Researcher: The target is the transcriptional regulator CtsR from Bacillaceae.

Target sequence, possibly one domain of the protein: MKNISDIIEDYLKQVFQLSENDAVEIRRHEIADRFQCVPSQINYVIKTRFTVEKGYIVESKRGGGGYIRITKIEHEDHLHMLDQMLRLIEGNGCTQASAGHILGRLYEEGALSKRECQILLNLMDRSVLDLPIEQRDILRGRMLQSILQTLKYKM

Starting sequence, a minibinder of 86 residues: MTERDREAIRRLREAIERLYRLVKRGAPEAEVKRLLRAIWRYIDRLDAEMERDGEDETEWDRVLMPLTPRIQELEDEMYRQLRRRQ

Co-folded model of the target and the binder:
């Protein structure tokens, strides 16, 4: 016997394998009826099992009974770079020097404009964050995580 | 976060604690599944209130998302116990 969340995940992966498209559109209530669960359980399965790090982009219509579109990205150029940067800062925080390196690479690769890069560097400066070093590095890491995740969705 | 939201989270934590005790005692699978379904229905109602109120999804992710792995872990533990006792 499997956890119902595992069963839902396996089903969704089977739908992807049978589909010749890179995207699958599903209705929460359809899955909920099939597995006798509530829509919110579907939401949390998708949020935990179909992540950007695994190459999925999830688009959902807010407001309850809408749909969820899951797209599997086969191209890895920008996603690979963004994933590497996310792994660098995950759990470790980020120093001001490392943030400058990461933002500079994002500018060089065309993910950020020069103006965007400069604005973000200024916002993450130690004088602006004005916290003890360890807390400052943790906050800067969270800020970069948000930036990198935003770039994954907008690219 | 409102006082209503804090009360809801407290009730959810209490339900998860009841689930833990059922699983720890080796309660019948049907009883554990009934509580699991009740917990998920409660979460679903809370999510619907968030959408109705227009609250930031991030705030609910910060509060509710960390609790959902606990629920999944307890269900996994129930099945591990059932397999071991067979």
């Amino acid at each position: 016997m499997k956890n119902i969340s595992d069963i839902i995940e396996d089903y969704l992966k089977q739908v992807f394998q049978l589909s010749e498209n890179d995207a699958v559109e599903i209705r929460r209530h359809e899955i909920a009826d099939r597995f006798q669960c509530v829509p919110s359980q579907i939401n949390y399965v998708i949020k935990t099992r179909f992540t950007v790090e695994k190459g999925y982009i999830v688009e959902s219509k807010r407001g309850g009974g809408g749909y969820i579109r899951i797209t599997k990205i086969e191209h890895e150029d920008h996603l690979h770079m963004l994933d590497q940067m996310l792994r660098l800062i995950e759990g470790n925080g980020c120093t001001q020097a490392s943030a400058g390196h990461i933002l500079g690479r994002l500018y060089e690769e065309g993910a950020l404009s020069k103006r965007e890069c400069q604005i973000l560097l200024n916002l993450m400066d130690r004088s602006v964050l004005d916290l003890p070093i360890e807390q400052r590095d943790i906050l800067r890491g969270r800020m970069l995580q948000s930036i990198l995740q935003t770039l994954k969705y907008k690219m | 976060m409102t006082e209503r939201d804090r009360e809801a989270i407290r009730r959810l934590r209490e339900a998860i604690e009841r689930l833990y005790r059922l699983v720890k005692r080796g309660a019948p699978e049907a009883e554990v599944k009934r509580l699991l379904r009740a917990i998920w229905r409660y979460i679903d109602r809370l999510d619907a209130e968030m959408e109705r109120d227009g609250e930031d999804e991030t705030e609910w992710d910060r509060v509710l998302m960390p609790l959902t792995p606990r629920i999944q872990e307890l269900e996994d533990e129930m099945y591990r116990q059932l397999r071991r006792r067979q």

Every structure here is a model, and whether a mutation helps, hurts or leaves binding unchanged is likewise a computed judgement, not a measurement.

The first design carries Q72D, on the binder's third helix. What does swapping an amide for an acid do?

Modeller: Q72D outperforms the starting sequence in silico, so it becomes the parent sequence. Before, the binder's backbone at Q72 hydrogen-bonds to target N3, and the side chain rests against target S5. D72 instead hydrogen-bonds to target N3, S5 and Y44 and forms a salt bridge with target R49. The likely gain is the negative charge, which glutamine lacks, placed beside an arginine.

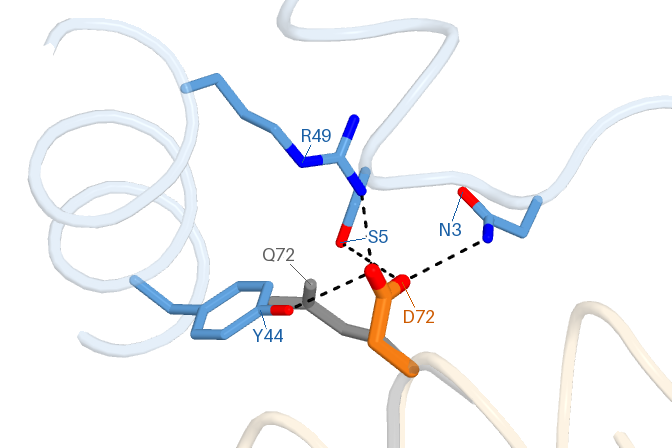
Q72D, with the old side chain in gray, the new one in orange, and target residues N3, S5, Y44 and R49 in blue. Only one of the repeated predictions is pictured each time, with dashes for its possible hydrogen bonds; only those that persist from model to model count as bonds in the text.

Researcher: One helical turn earlier is T68, which touches target Y44. The next design has T68L. Does a larger, greasier side chain suit that spot?

Modeller: Predicted affinity rises again, and T68L joins the parent sequence. Both side chains lie against target Y44, so the partner stays the same. Leucine probably offers the tyrosine ring more nonpolar surface than threonine does. Binder D61 also picks up a salt bridge with target R62 in this model.

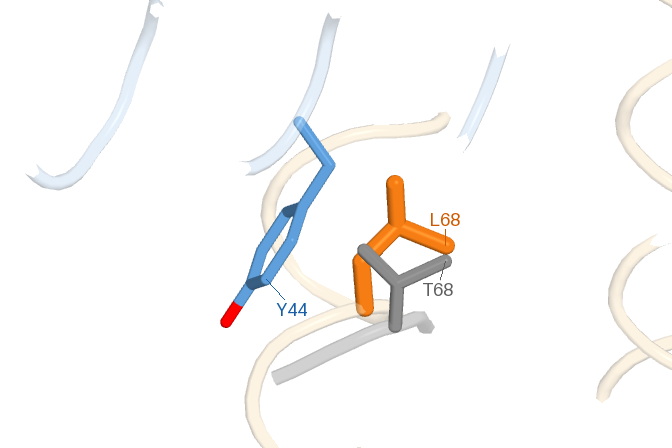
T68L beside target Y44.

Researcher: D61 then pairs with two target residues, K47 and R62. What about D61E, which keeps the charge on a longer side chain?

Modeller: The predicted effect is neutral, and the parent sequence stays as it is. E61 holds the salt bridge with target K47 but loses the one with R62, and neighbouring binder E57 lets go of R62 too. Keeping the negative charge near K47 may be what preserves the result.

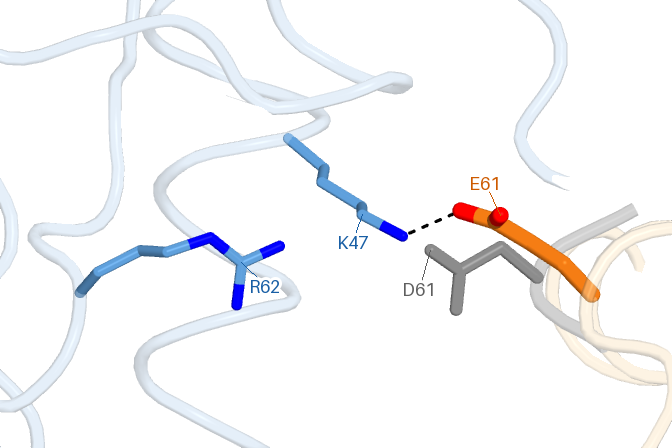
D61E near target K47 and R62.

Researcher: Now three mutations together: D47L at the end of helix 2, plus E55M and D56G in the loop that follows. D47 hydrogen-bonds to target S40 and pairs with target R62.

Modeller: This design underperforms the parent sequence in silico and is not carried forward. L47 only grazes S40, and a leucine can neither pair with R62 nor hydrogen-bond through its side chain. Positions 55 and 56 have no steady target contact before or after. Since the three mutations arrive together, the fall can't be pinned on any one of them.

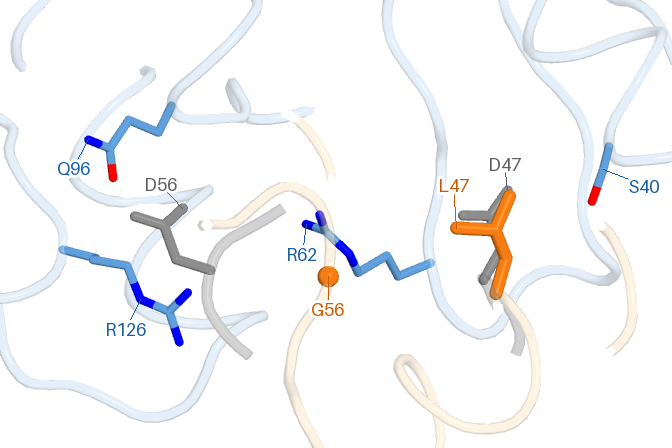
D47L and D56G, with target residues S40, R62, Q96 and R126.

Researcher: W40, on helix 2, lies across target S40, Q41 and Y44. What happens with W40D?

Modeller: Predicted affinity falls sharply, and the parent sequence keeps its tryptophan. The model can't place D40 reliably against the target, so there are no new contacts to read. The simplest inference is size: aspartate is far too small to cover the surface that tryptophan covers.

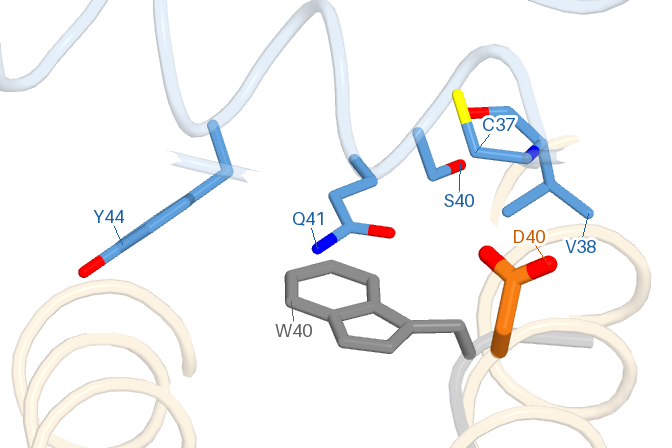
W40D, with target residues C37, V38, S40, Q41 and Y44.

Researcher: Another triple: E55K in the loop, with E75D and R83K on helix 3. E75 sits against target N3 and hydrogen-bonds to the backbone of target I4.

Modeller: The predicted effect is negative, so the parent sequence is unchanged. D75 still rests on N3 but loses the hydrogen bond to I4, perhaps because its side chain is shorter. R83 has only a glancing contact with target M1, which K83 gives up, and position 55 has no steady contact either way. E75D shows the clearest local loss, but the design doesn't isolate it.

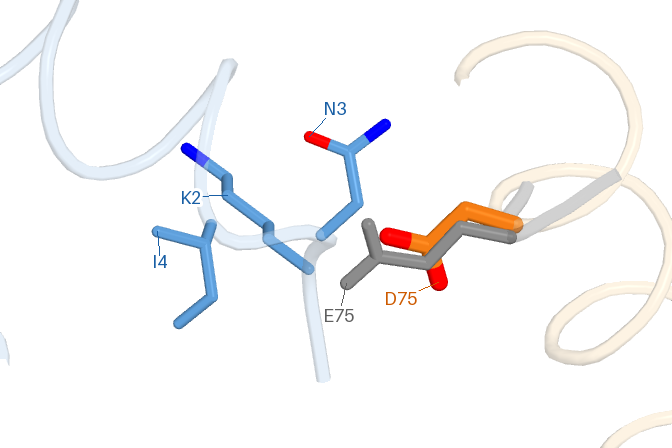
E75D, with target residues K2, N3 and I4.

Researcher: Back to position 40, this time with W40F. Phenylalanine is still aromatic. Is that enough?

Modeller: It underperforms by a wide margin in silico, and W40 stays. Again the model finds no trustworthy position for the new side chain. Aromatic character alone evidently doesn't satisfy the prediction here; phenylalanine is smaller than tryptophan, which fits the idea that this site needs the full bulk.

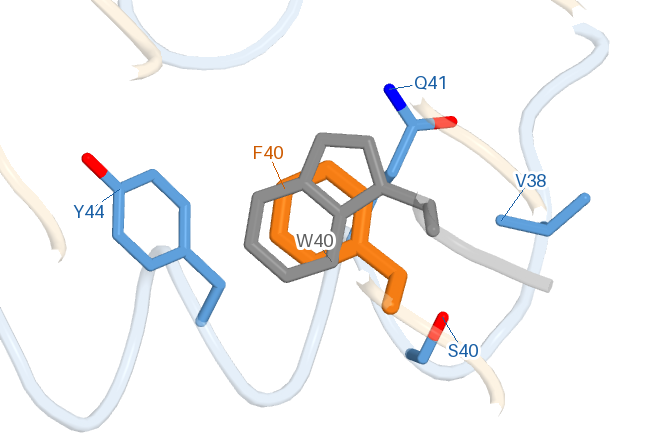
W40F, with target residues V38, S40, Q41 and Y44.

Researcher: Near the end of helix 3, L82 touches target M1. What does L82I do?

Modeller: Predicted affinity holds level, and the mutation is not adopted. I82 makes a lighter contact with M1 than L82 does. The two side chains are equally nonpolar and alike in size, so a small difference is unsurprising.

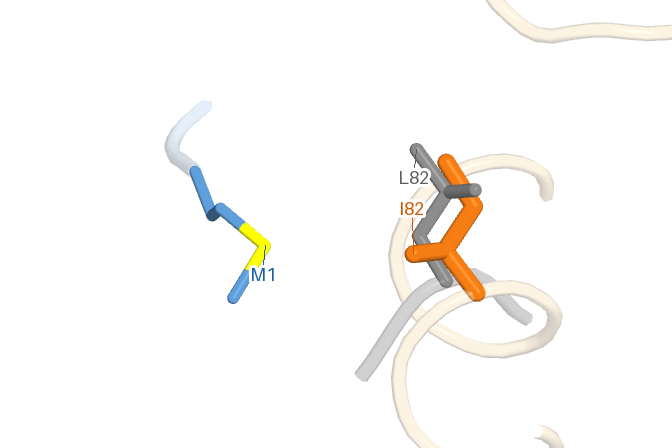
L82I beside target M1.

Researcher: The next design combines I43Q and E51R on helix 2 with E75M on helix 3. I43 brushes target S40, and E51 skims target R62, G63 and G64.

Modeller: This one falls far below the parent sequence in silico and is dropped. None of the three new side chains has a dependable modelled position, so the contacts don't explain the loss. E51R does put a positive charge where target R62 is already positive, but I43Q and E75M could matter as much, and nothing here separates them.

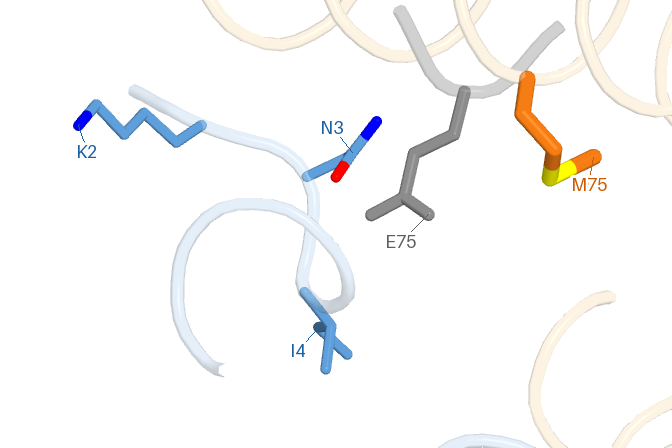
E75M, with target residues K2, N3 and I4.

Researcher: Position 47 returns, alone this time, as D47G. That removes the side chain altogether.

Modeller: The predicted effect is close to nil, and the parent sequence stands. G47 has no steady target contact, so the links to S40 and R62 are gone. Elsewhere, binder E51 forms a salt bridge with R62 and binder W60 settles against target K47, which may compensate. Losing D47's contacts therefore doesn't by itself account for the earlier triple with D47L.

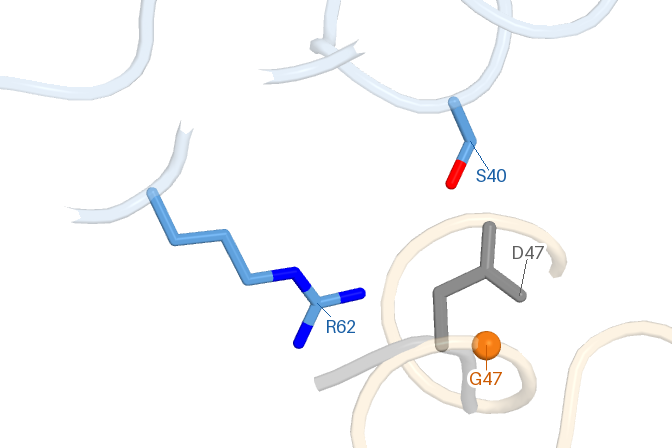
D47G near target S40 and R62.

Researcher: Next come D44E on helix 2, E55Q in the loop and E57M at the start of helix 3. D44 hydrogen-bonds to target S40, both side chain and backbone, while E57 pairs with target R62.

Modeller: The design matches the parent sequence in silico and is not carried forward. E44 keeps both kinds of hydrogen bond to S40 and touches V38 and P39, which suggests that the acid group matters more than its exact reach. M57 loses the R62 contact, and position 55 remains idle. Small effects could still be cancelling one another.

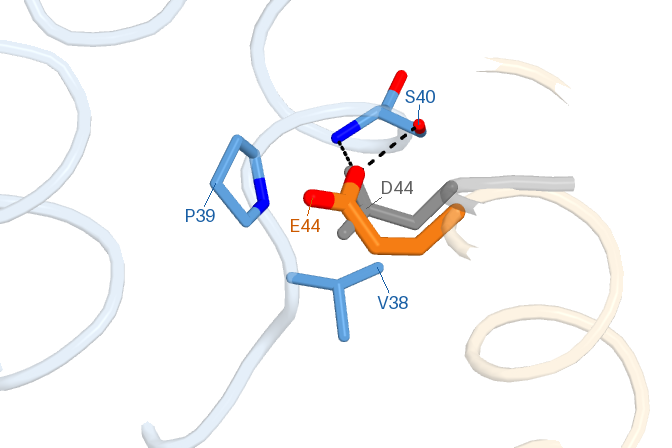
D44E, with target residues V38, P39 and S40.

Researcher: Y79, on helix 3, covers target M1, K2 and N3. What does Y79A cost, if anything?

Modeller: A great deal: predicted affinity drops steeply, and Y79 stays in the parent sequence. A79 keeps only a faint contact with M1. Alanine has no ring, so most of the surface that covers this end of the target is probably lost.

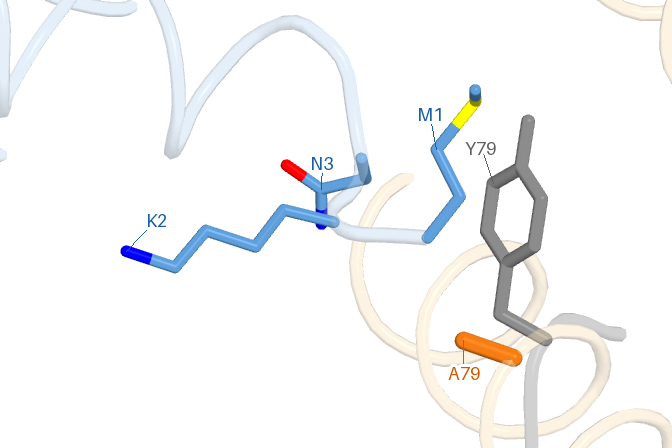
Y79A, with target residues M1, K2 and N3.

Researcher: R83 comes up again by itself, as R83M. Does trading the charge for a nonpolar chain near target M1 change anything?

Modeller: No clear change is predicted, so the parent sequence remains. M83 has no steady contact with the target, and R83 had only a slight one to lose. The salt bridge between binder D61 and target R62 also disappears from this model, without a visible penalty.

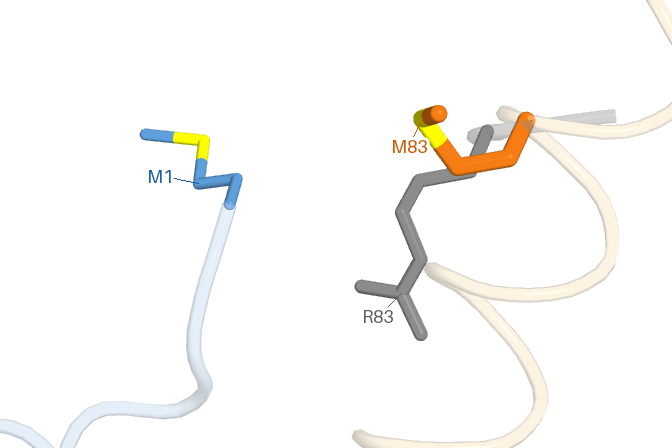
R83M beside target M1.

Researcher: D72 is in the parent sequence now. What if it becomes leucine, D72L?

Modeller: That underperforms badly in silico, and D72 is kept. L72 rests against target S5 but loses the hydrogen bonds to S5 and Y44 and the salt bridge with R49. A nonpolar side chain can't replace those polar and charged links, which agrees with the gain seen when aspartate first replaces glutamine.

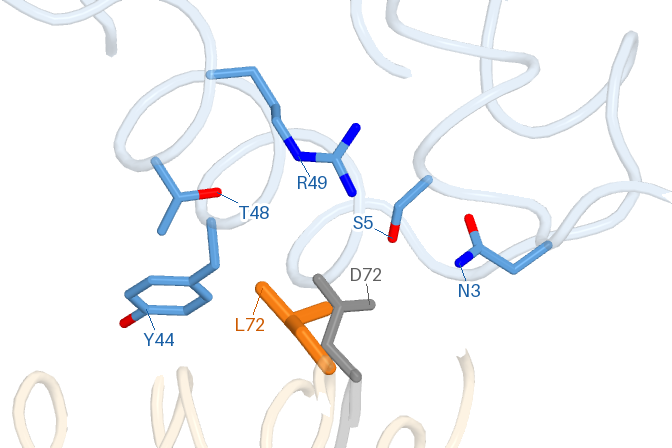
D72L, with target residues N3, S5, Y44, T48 and R49.

Researcher: And E55W, a bulky aromatic in the loop between helices 2 and 3?

Modeller: The prediction barely moves, and the parent sequence is retained. Neither E55 nor W55 has a steady target contact. Even a large side chain finds nothing to hold from here, so this position probably lies outside the working interface.

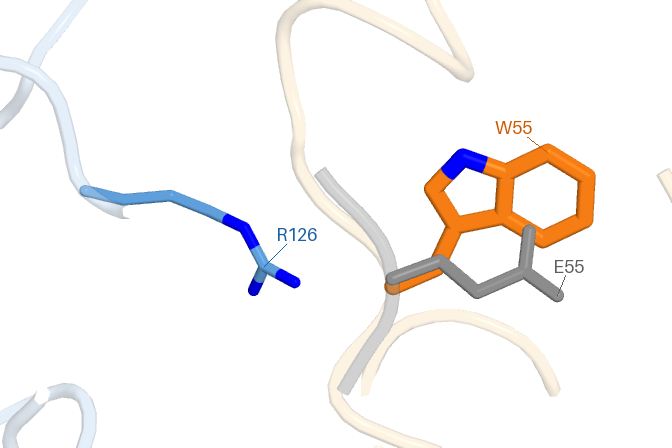
E55W, with target residue R126.

Researcher: The next design joins L46K on helix 2 with M65F and P69E on helix 3. M65 lies on target Y44 and K47, P69 lies on Y44, and L46 has no steady target contact.

Modeller: It outperforms the parent sequence in silico and replaces it. F65 covers Y44 and K47 and reaches T48 as well, while E69 touches Y44 only lightly. Binder W40 gains contact with target V38, and D76 adds a hydrogen bond to the backbone of N3. The salt bridges to R62 from E57 and D61 are lost. F65's aromatic surface may help, but the three mutations aren't separated.

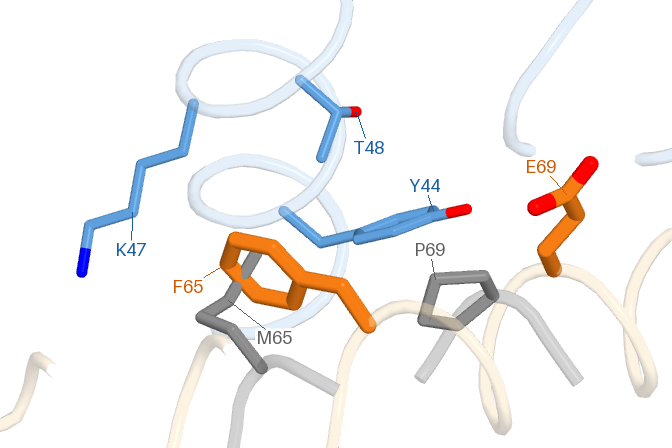
M65F and P69E, with target residues Y44, K47 and T48.

Researcher: So where does that leave the best design?

Modeller: It is this last one, carrying Q72D, T68L, L46K, M65F and P69E. It is predicted to be far better than the starting sequence, with a confidently modelled interface.

Final sequence: MTERDREAIRRLREAIERLYRLVKRGAPEAEVKRLLRAIWRYIDRKDAEMERDGEDETEWDRVLFPLLERIDELEDEMYRQLRRRQ

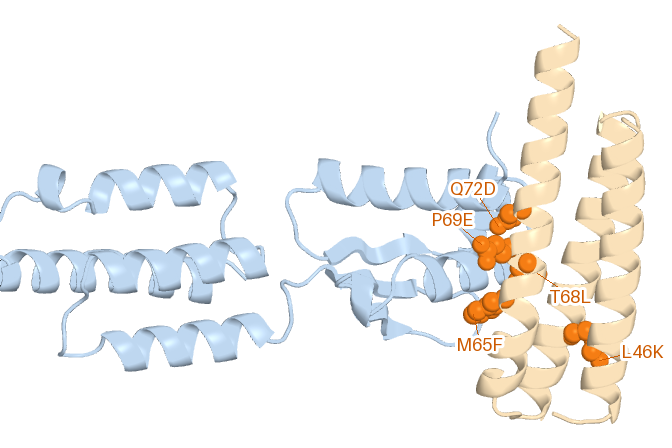
The whole final complex, with the target in pale blue, the binder in pale orange, and the side chains that differ from the start as orange spheres.

Researcher: What does this target want from a binder, then?

Modeller: The predictions favor a large aromatic at each end of the contact. W40 covers target V38, S40, Q41 and Y44, and neither aspartate nor phenylalanine replaces it. Y79 covers M1 and K2, and alanine is too small there.

Between them, target Y44 favors nonpolar neighbours: leucine at 68, and perhaps phenylalanine at 65, though that one is tested only in company. Position 72 wants aspartate, for target S5, Y44 and R49; glutamine is predicted to be weaker and leucine much weaker.

An acid at 44 suits target S40, and either length seems to serve. Acids at 57 and 61 face target K47; at 61 both lengths score alike, while contact with R62 looks expendable. Keeping E75 is the cautious choice, since both designs that change it are predicted to lose, though always alongside other mutations.

Positions 55, 82 and 83 tolerate the single changes tried, as does 47 with glycine, so they offer little to gain. Above all, the predictions advise against shrinking W40 or Y79, or putting a greasy side chain at 72.